The target is UPF0311 protein LH20_07350, from Alphaproteobacteria.

Target sequence: MTEQNSPPAPPGLESRHLCTVEFDVGGGLIAIGASPFGEQRVGYLTGGRVLGPRIRGEVLPGGGNWPRSGRIGDASVGTFDARAVWKTEEEDLIYLTYTGRSLIPDDVRALFADPARPPVDPSRYYLRVAAVFETASERYRWLNGTLAVGVGEVTDFGVRHVFYEIG

Starting minibinder: SMDARLDRRRLRRFFEDILEALKDKNSPENIRRKEAAREMLREIDKMNEEELAEATRDLPGFLKRKHPKIFEILPEAFQEQFEDFLEAI

Modelled complex:
Amino acid sequence: MTEQNSPPAPPGLESRHLCTVEFDVGGGLIAIGASPFGEQRVGYLTGGRVLGPRIRGEVLPGGGNWPRSGRIGDASVGTFDARAVWKTEEEDLIYLTYTGRSLIPDDVRALFADPARPPVDPSRYYLRVAAVFETASERYRWLNGTLAVGVGEVTDFGVRHVFYEIG
Amino acid sequence: SMDARLDRRRLRRFFEDILEALKDKNSPENIRRKEAAREMLREIDKMNEEELAEATRDLPGFLKRKHPKIFEILPEAFQEQFEDFLEAI
């Protein structure tokens, strides 16, 4: 049986690997608590690294994430509102901001509480961010016109995002 | 190397955060946890580049193999931080 007169599906979204970043988050999470606008926390970055053939460097301390959280059924849903600065091996500075969503089922979230656990399969939860970049670097000026999506994974020290530029 | 310097800083921060979280907690169990964290800081300062990379790649596995007494003492101190950490990502 064939579909008659149906338009073709739109092409898939093109992407290209940009870099992998490991963000280190300090243990001093600041809990603002539940305000009339929801549960607010602040997590500061203590460092990290940027890996890949196109960009290599380190994450400078001092950035952070200002997330909010809530519920969808038996899962926690979270937002990202984050800022960071990268210093590349060439000593260029790249500022980025990102937003996004996390969705972590309660049974998966419980696995992270076991410190002896094997690594949790990242397909069992959802961490996705969208990032934009700003830099004065001539070497990296193409980043100023780039939108990237990050596929995230929880690590022992924070979070790792594999970033893909869109388009 | 830059990678070794970043690895050492990351590993040191992890144990420094444990000490900060426990600074006002003085049960015998928490005293042992603080001493274990201090011992790890001393060990991290002696590690070569290969050891730093190994520990950074899989900290629980590294502790199980190379510092099993410390691994047995510290896991409960991790749990509260991990729950809070998940809320920050």

All structures and binding changes described here are computed predictions, not lab measurements.

## Step 1: P75Y

The binder's P75, in helix 5, rests against the target's P115. Replacing it with tyrosine is predicted to weaken binding sharply, so the starting design remains the incumbent. The variant cannot be placed on the target with confidence, which leaves no reliable contacts to explain the drop.

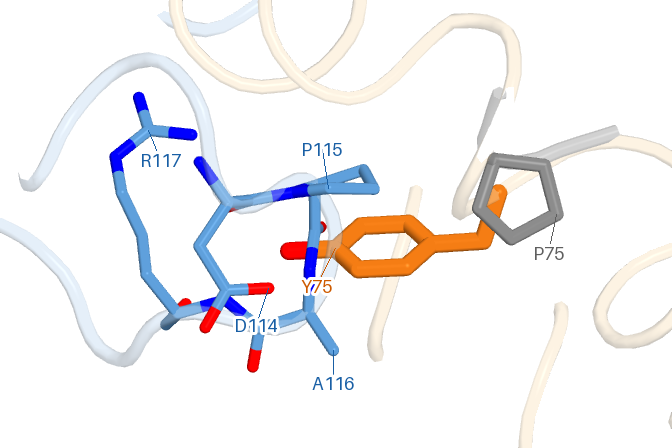
P75Y overlaid on the incumbent's pose near target P115 and A116, with the old side chain gray, the new one orange and target residues blue. Each close-up shows one of several predicted models, with close polar atoms joined by dashes; the text follows the consensus of the predictions, so the two can differ.

## Step 2: I89P

I89, the binder's last residue, only grazes the target's F80, S102, L127 and V154. A proline here comes out far behind in the prediction and is dropped. No dependable binding pose emerges, but the tail may need a longer nonpolar side chain or a freer backbone to settle against this largely hydrophobic patch.

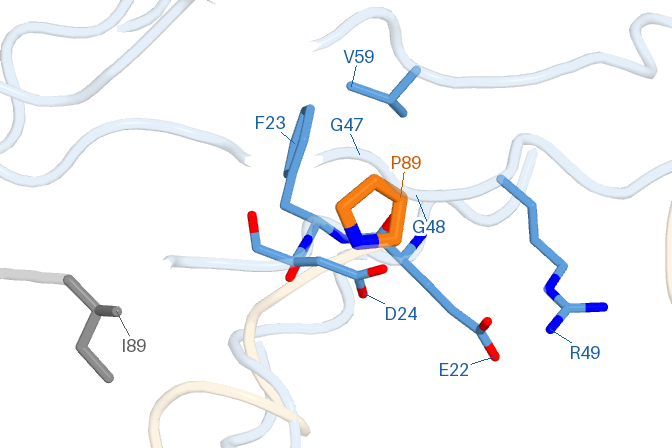
I89P overlaid on the incumbent's pose, with target residues including E22, D24 and R49.

## Step 3: D7F

In binder helix 1, D7 forms a salt bridge with the target's R49. Swapping it for phenylalanine is predicted to weaken binding greatly, and the incumbent stays. The variant's placement is uncertain, though the likely cost is the negative charge that paired with the arginine.

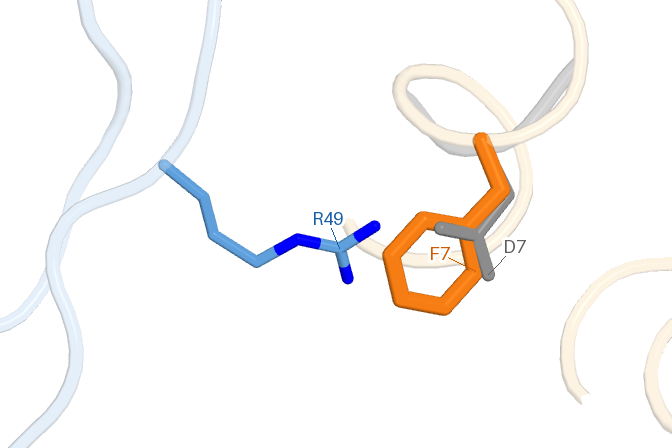
D7F superimposed on the incumbent's pose, with target R49.

## Step 4: R10Q+Q79L

The binder's R10, in helix 1, forms salt bridges with target E22 and D24 and lies against F157, while its Q79, in helix 5, touches target A113. Together, R10Q+Q79L come out far behind in the prediction, and neither is kept. There is no trustworthy pose to inspect. Losing the arginine's charge is a plausible cause, but this step cannot separate the two substitutions.

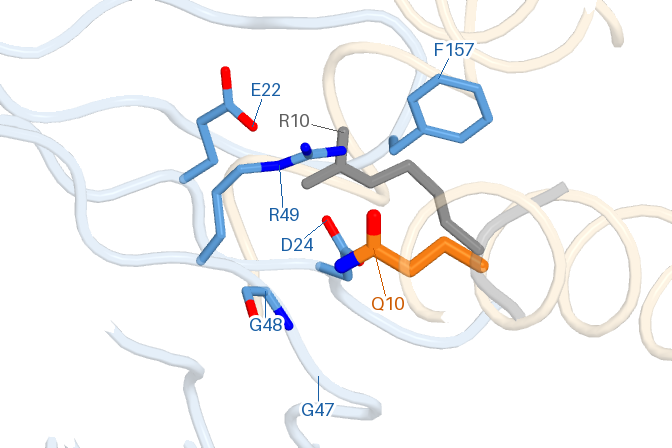
R10Q overlaid on the incumbent's pose, with target E22, D24, R49 and F157.

## Step 5: R10H

This time the binder's R10, the partner of target E22 and D24, changes alone, to histidine. The substitution is predicted to weaken binding severely and is discarded. Again the complex is uncertain. Histidine, like glutamine, is shorter than arginine and mostly uncharged, which suggests that the acidic pair wants a long, positive side chain, even with the target's own R49 close by.

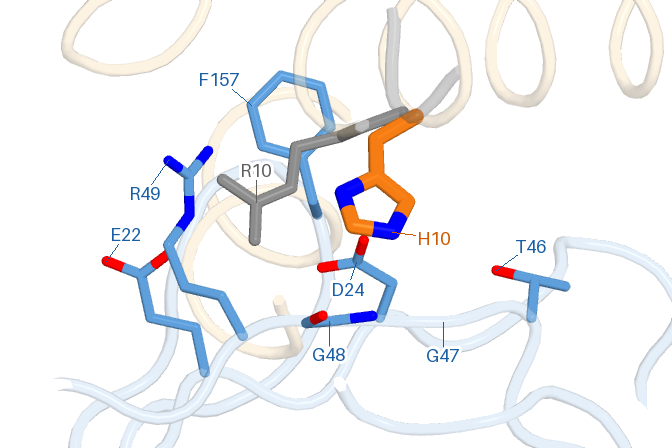
R10H superimposed on the incumbent's pose, with target E22, D24, R49 and F157.

## Step 6: F14Q

F14, further along binder helix 1, leans on the target's F157. With glutamine in its place, the design comes out behind in the prediction, so phenylalanine stays. Q14 still reaches F157, but binder L59 loses touch with that ring, and binder F85 and L86 no longer pack against target V154 and R109, respectively. A polar amide probably supports this hydrophobic cluster less well than an aromatic ring does.

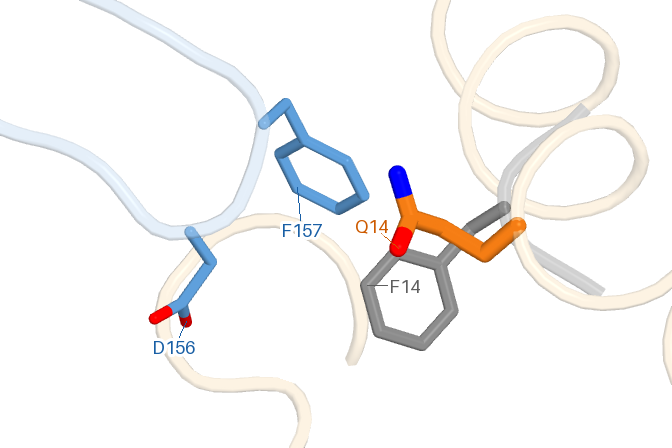
F14Q beside target D156 and F157.

## Step 7: T56S

T56, in binder helix 3, also sits against the target's F157. Trimming it to serine is predicted to strengthen binding, and this variant becomes the incumbent. S56 only brushes target R49 and F157, and binder F85 and L86 lose the same packing as in the previous step. The contacts do not explain the gain.

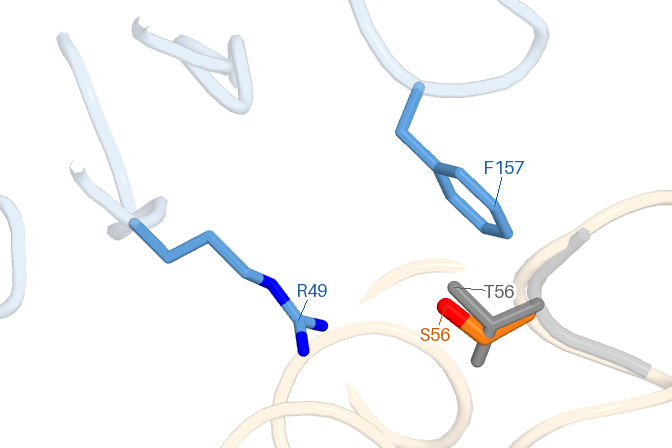
T56S with target R49 and F157.

## Step 8: L86N

In the incumbent, L86 of helix 5 lies against target F112, and its backbone hydrogen bonds to target R109. Asparagine at this position comes out far behind in the prediction and is set aside. N86 still meets F112, but its backbone bond to R109 is gone, as is the one from binder I89. The two side chains are similar in size, so leucine's nonpolar character is probably what keeps this end of the helix seated.

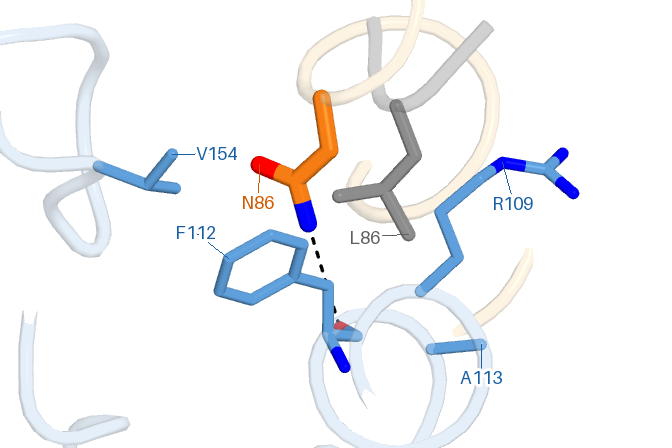
L86N among target R109, F112, A113 and V154.

## Step 9: F85I

Next door in helix 5, the binder's F85 contacts target V25 and G158. Changing it to isoleucine is predicted to strengthen binding, and the substitution joins T56S in the incumbent.

I85 keeps G158 and trades V25 for the target's F157. Nearby, binder Q81 gains a hydrogen bond to the backbone of target D156, binder L86 packs against target R109 again, and the backbone of binder A88 bonds to target N65, although both ends of the binder lose some contact. The smaller side chain may let the helix fit more snugly while keeping the site hydrophobic.

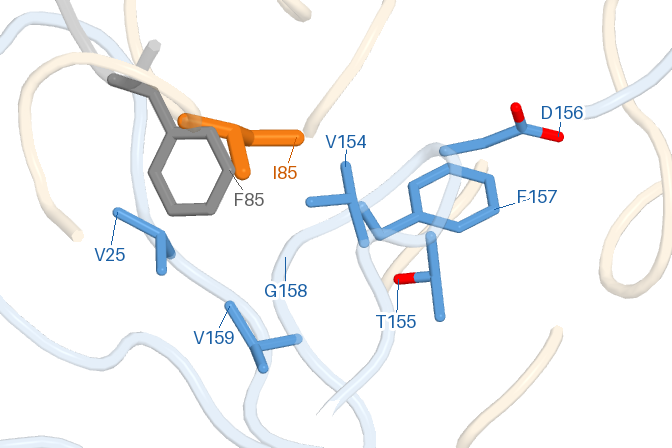
F85I with target V25, V154, F157 and G158.

## Step 10: D84R

The binder's D84, in helix 5, makes only glancing contact with the target loop at G28 and L29. Reversing its charge with arginine leaves predicted binding about the same, and the incumbent holds. R84 lies against target G27 and hydrogen bonds to its backbone, while binder E87 loses its salt bridge to target R41. The gain and the loss may simply cancel.

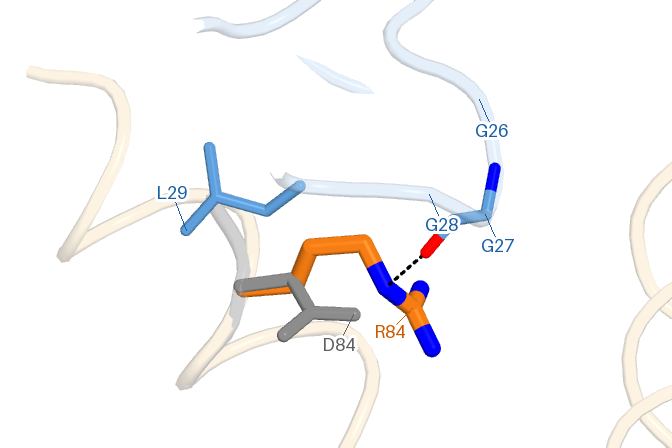
D84R beside the target loop from G26 to L29.

## Step 11: R57G

R57, in binder helix 3, hardly reaches the target's D156. Glycine here comes out level in the prediction and is not carried forward. G57 is just as marginal a contact, which suggests that the arginine side chain adds little to the interface.

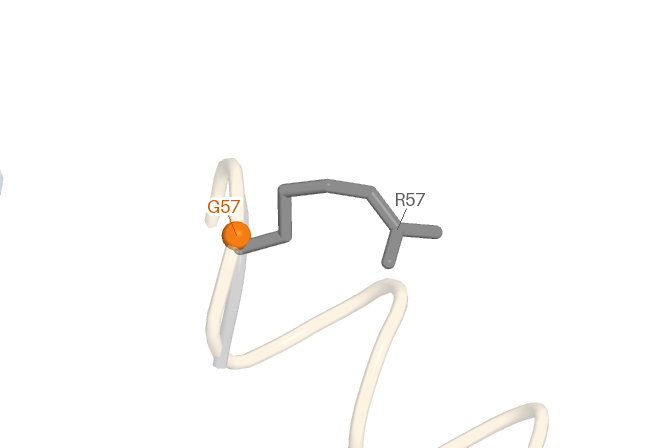
R57G, with no target residue near enough to be drawn.

## Step 12: A88Y

A88, at the end of binder helix 5, hydrogen bonds through its backbone to target N65. Putting tyrosine here comes out ahead in the prediction, giving a new incumbent.

Y88 keeps that bond and nestles against target V25, G43, L45, G64 and N65. Binder E83 also gains a salt bridge to target R109, while binder D17 loses a hydrogen bond to target G27. Glycines leave room on a strand's surface, and the ring appears to fill a hollow with nonpolar edges that alanine leaves empty.

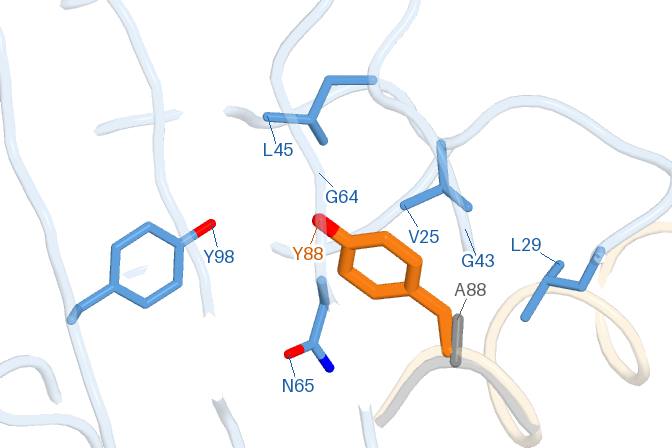
A88Y among target V25, G43, L45, G64 and N65.

## Step 13: E87D

E87, in binder helix 5, lies along the target's R41 and forms a salt bridge with it. Shortening it to aspartate makes no real difference to predicted binding, so glutamate stays. D87 retains both interactions and adds a salt bridge to target R109. Either acid seems to serve, and an extra charge pair need not bring an advantage.

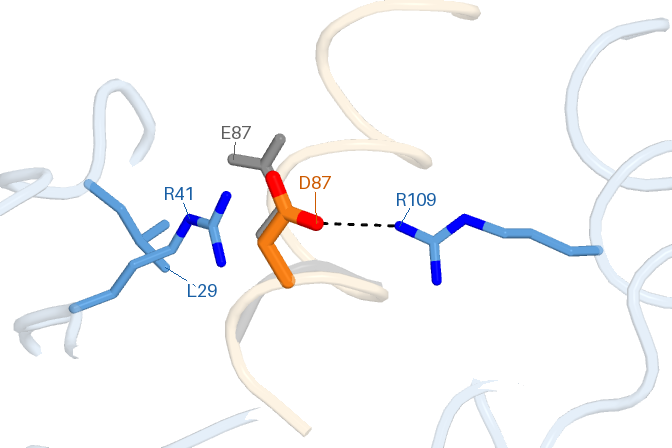
E87D with target L29, R41 and R109.

## Step 14: R13N+F78L

The binder's R13, in helix 1, touches target T46, and its F78, in helix 5, rests on target P115. The combination R13N+F78L is predicted to strengthen binding, and both substitutions enter the incumbent.

N13 now only skims T46, while L78 keeps its contact with P115. Elsewhere, binder F14 packs against target F157 again and binder D17 regains its hold on target G27, though binder D3, P60 and Q79 give up some contact. Smaller side chains may allow helix 1 to settle differently, but neither substitution can be credited alone.

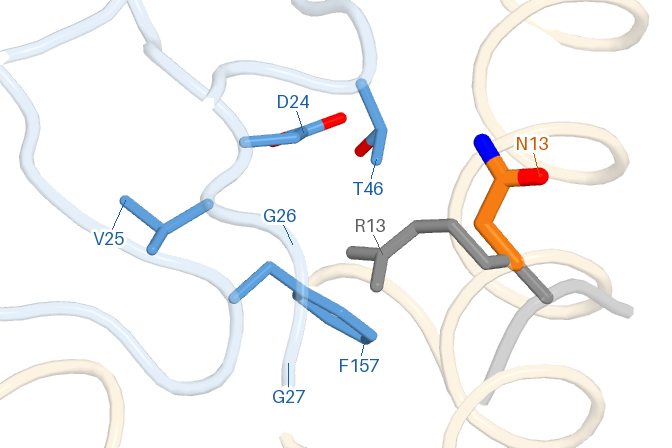
R13N with target D24, G27, T46 and F157.

## Step 15: P75W

The binder's P75 still sits against target P115, and now it becomes tryptophan. The variant comes out about even in the prediction, leaving the incumbent in place. W75 covers target P115 and A116, while binder P60 loses its contact with A116. Since a large ring fits here, bulk alone is unlikely to explain the tyrosine result in step 1, although the surrounding design has changed since then.

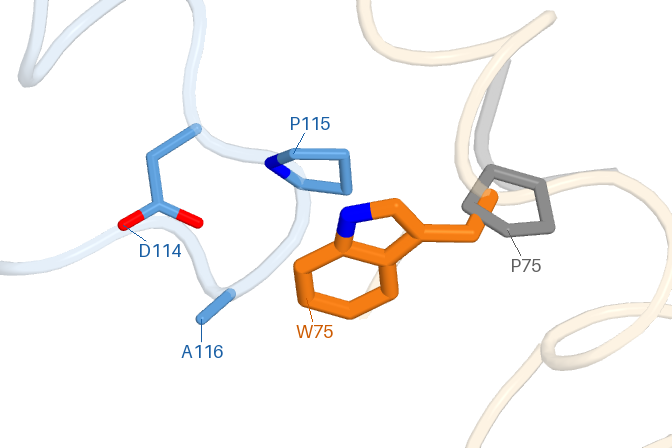
P75W beside target D114, P115 and A116.

## Step 16: Y88W

The binder's Y88 occupies the hollow by target V25, G43, L45 and G64, and its side chain hydrogen bonds to the backbone of target N65. Enlarging it to tryptophan is predicted to weaken binding, so tyrosine is retained.

W88 keeps the packing and also reaches target Y44, but the side-chain hydrogen bond disappears. In helix 1, binder R9 and N13 gain bonds to the target backbone, while binder D3 loses its salt bridge to target R49. Tyrosine probably offers the better match of ring size and hydroxyl placement.

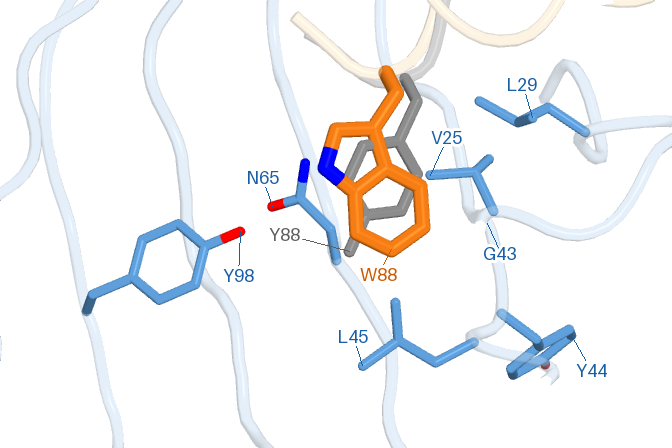
Y88W among target V25, G43, Y44, L45 and N65.

## What the target wants

The best design overall is the incumbent from step 14. It carries R13N+T56S+F78L+F85I+A88Y and comes out far ahead of the start in the prediction, with a confidently modelled interface.

Final sequence: SMDARLDRRRLRNFFEDILEALKDKNSPENIRRKEAAREMLREIDKMNEEELAEASRDLPGFLKRKHPKIFEILPEALQEQFEDILEYI

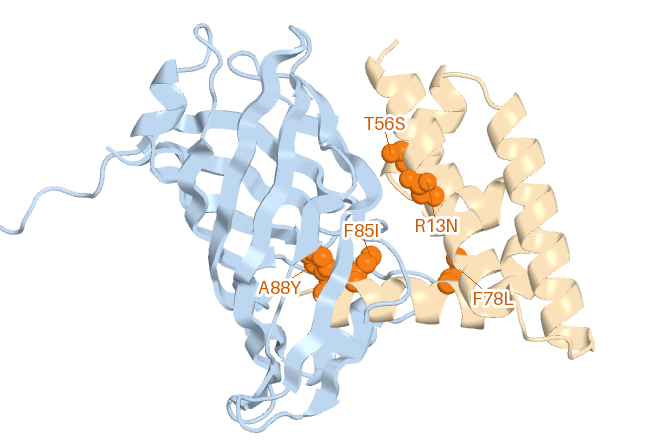
The whole final complex, with the target pale blue, the binder pale orange and side chains that differ from the start as orange spheres.

Along binder helix 1, the predictions favor complementary charges: an acid at position 7 for target R49, and arginine at 10 for target E22 and D24. They also favor a nonpolar surround for target F157, supplied by binder L11, F14, L59 and I85, with serine preferred over threonine at nearby position 56.

At the binder's other end, they favor isoleucine over phenylalanine at 85, leucine at 86 against target F112, and isoleucine over proline at 89. Tyrosine at 88 beats both alanine and tryptophan, apparently because it fills the hollow and also bonds through its side chain to target N65. Either acid works at 87 opposite target R41, and binder N13 and L78 are supported only as a pair.

The changes to avoid, by these predictions, are removing the charges at binder positions 7 and 10, putting polar amides at 14 or 86, and ending the chain in proline. Positions 57 and 84 tolerate the substitutions tried, while 75 calls for caution, since neither aromatic replacement improves on proline and one falls far behind.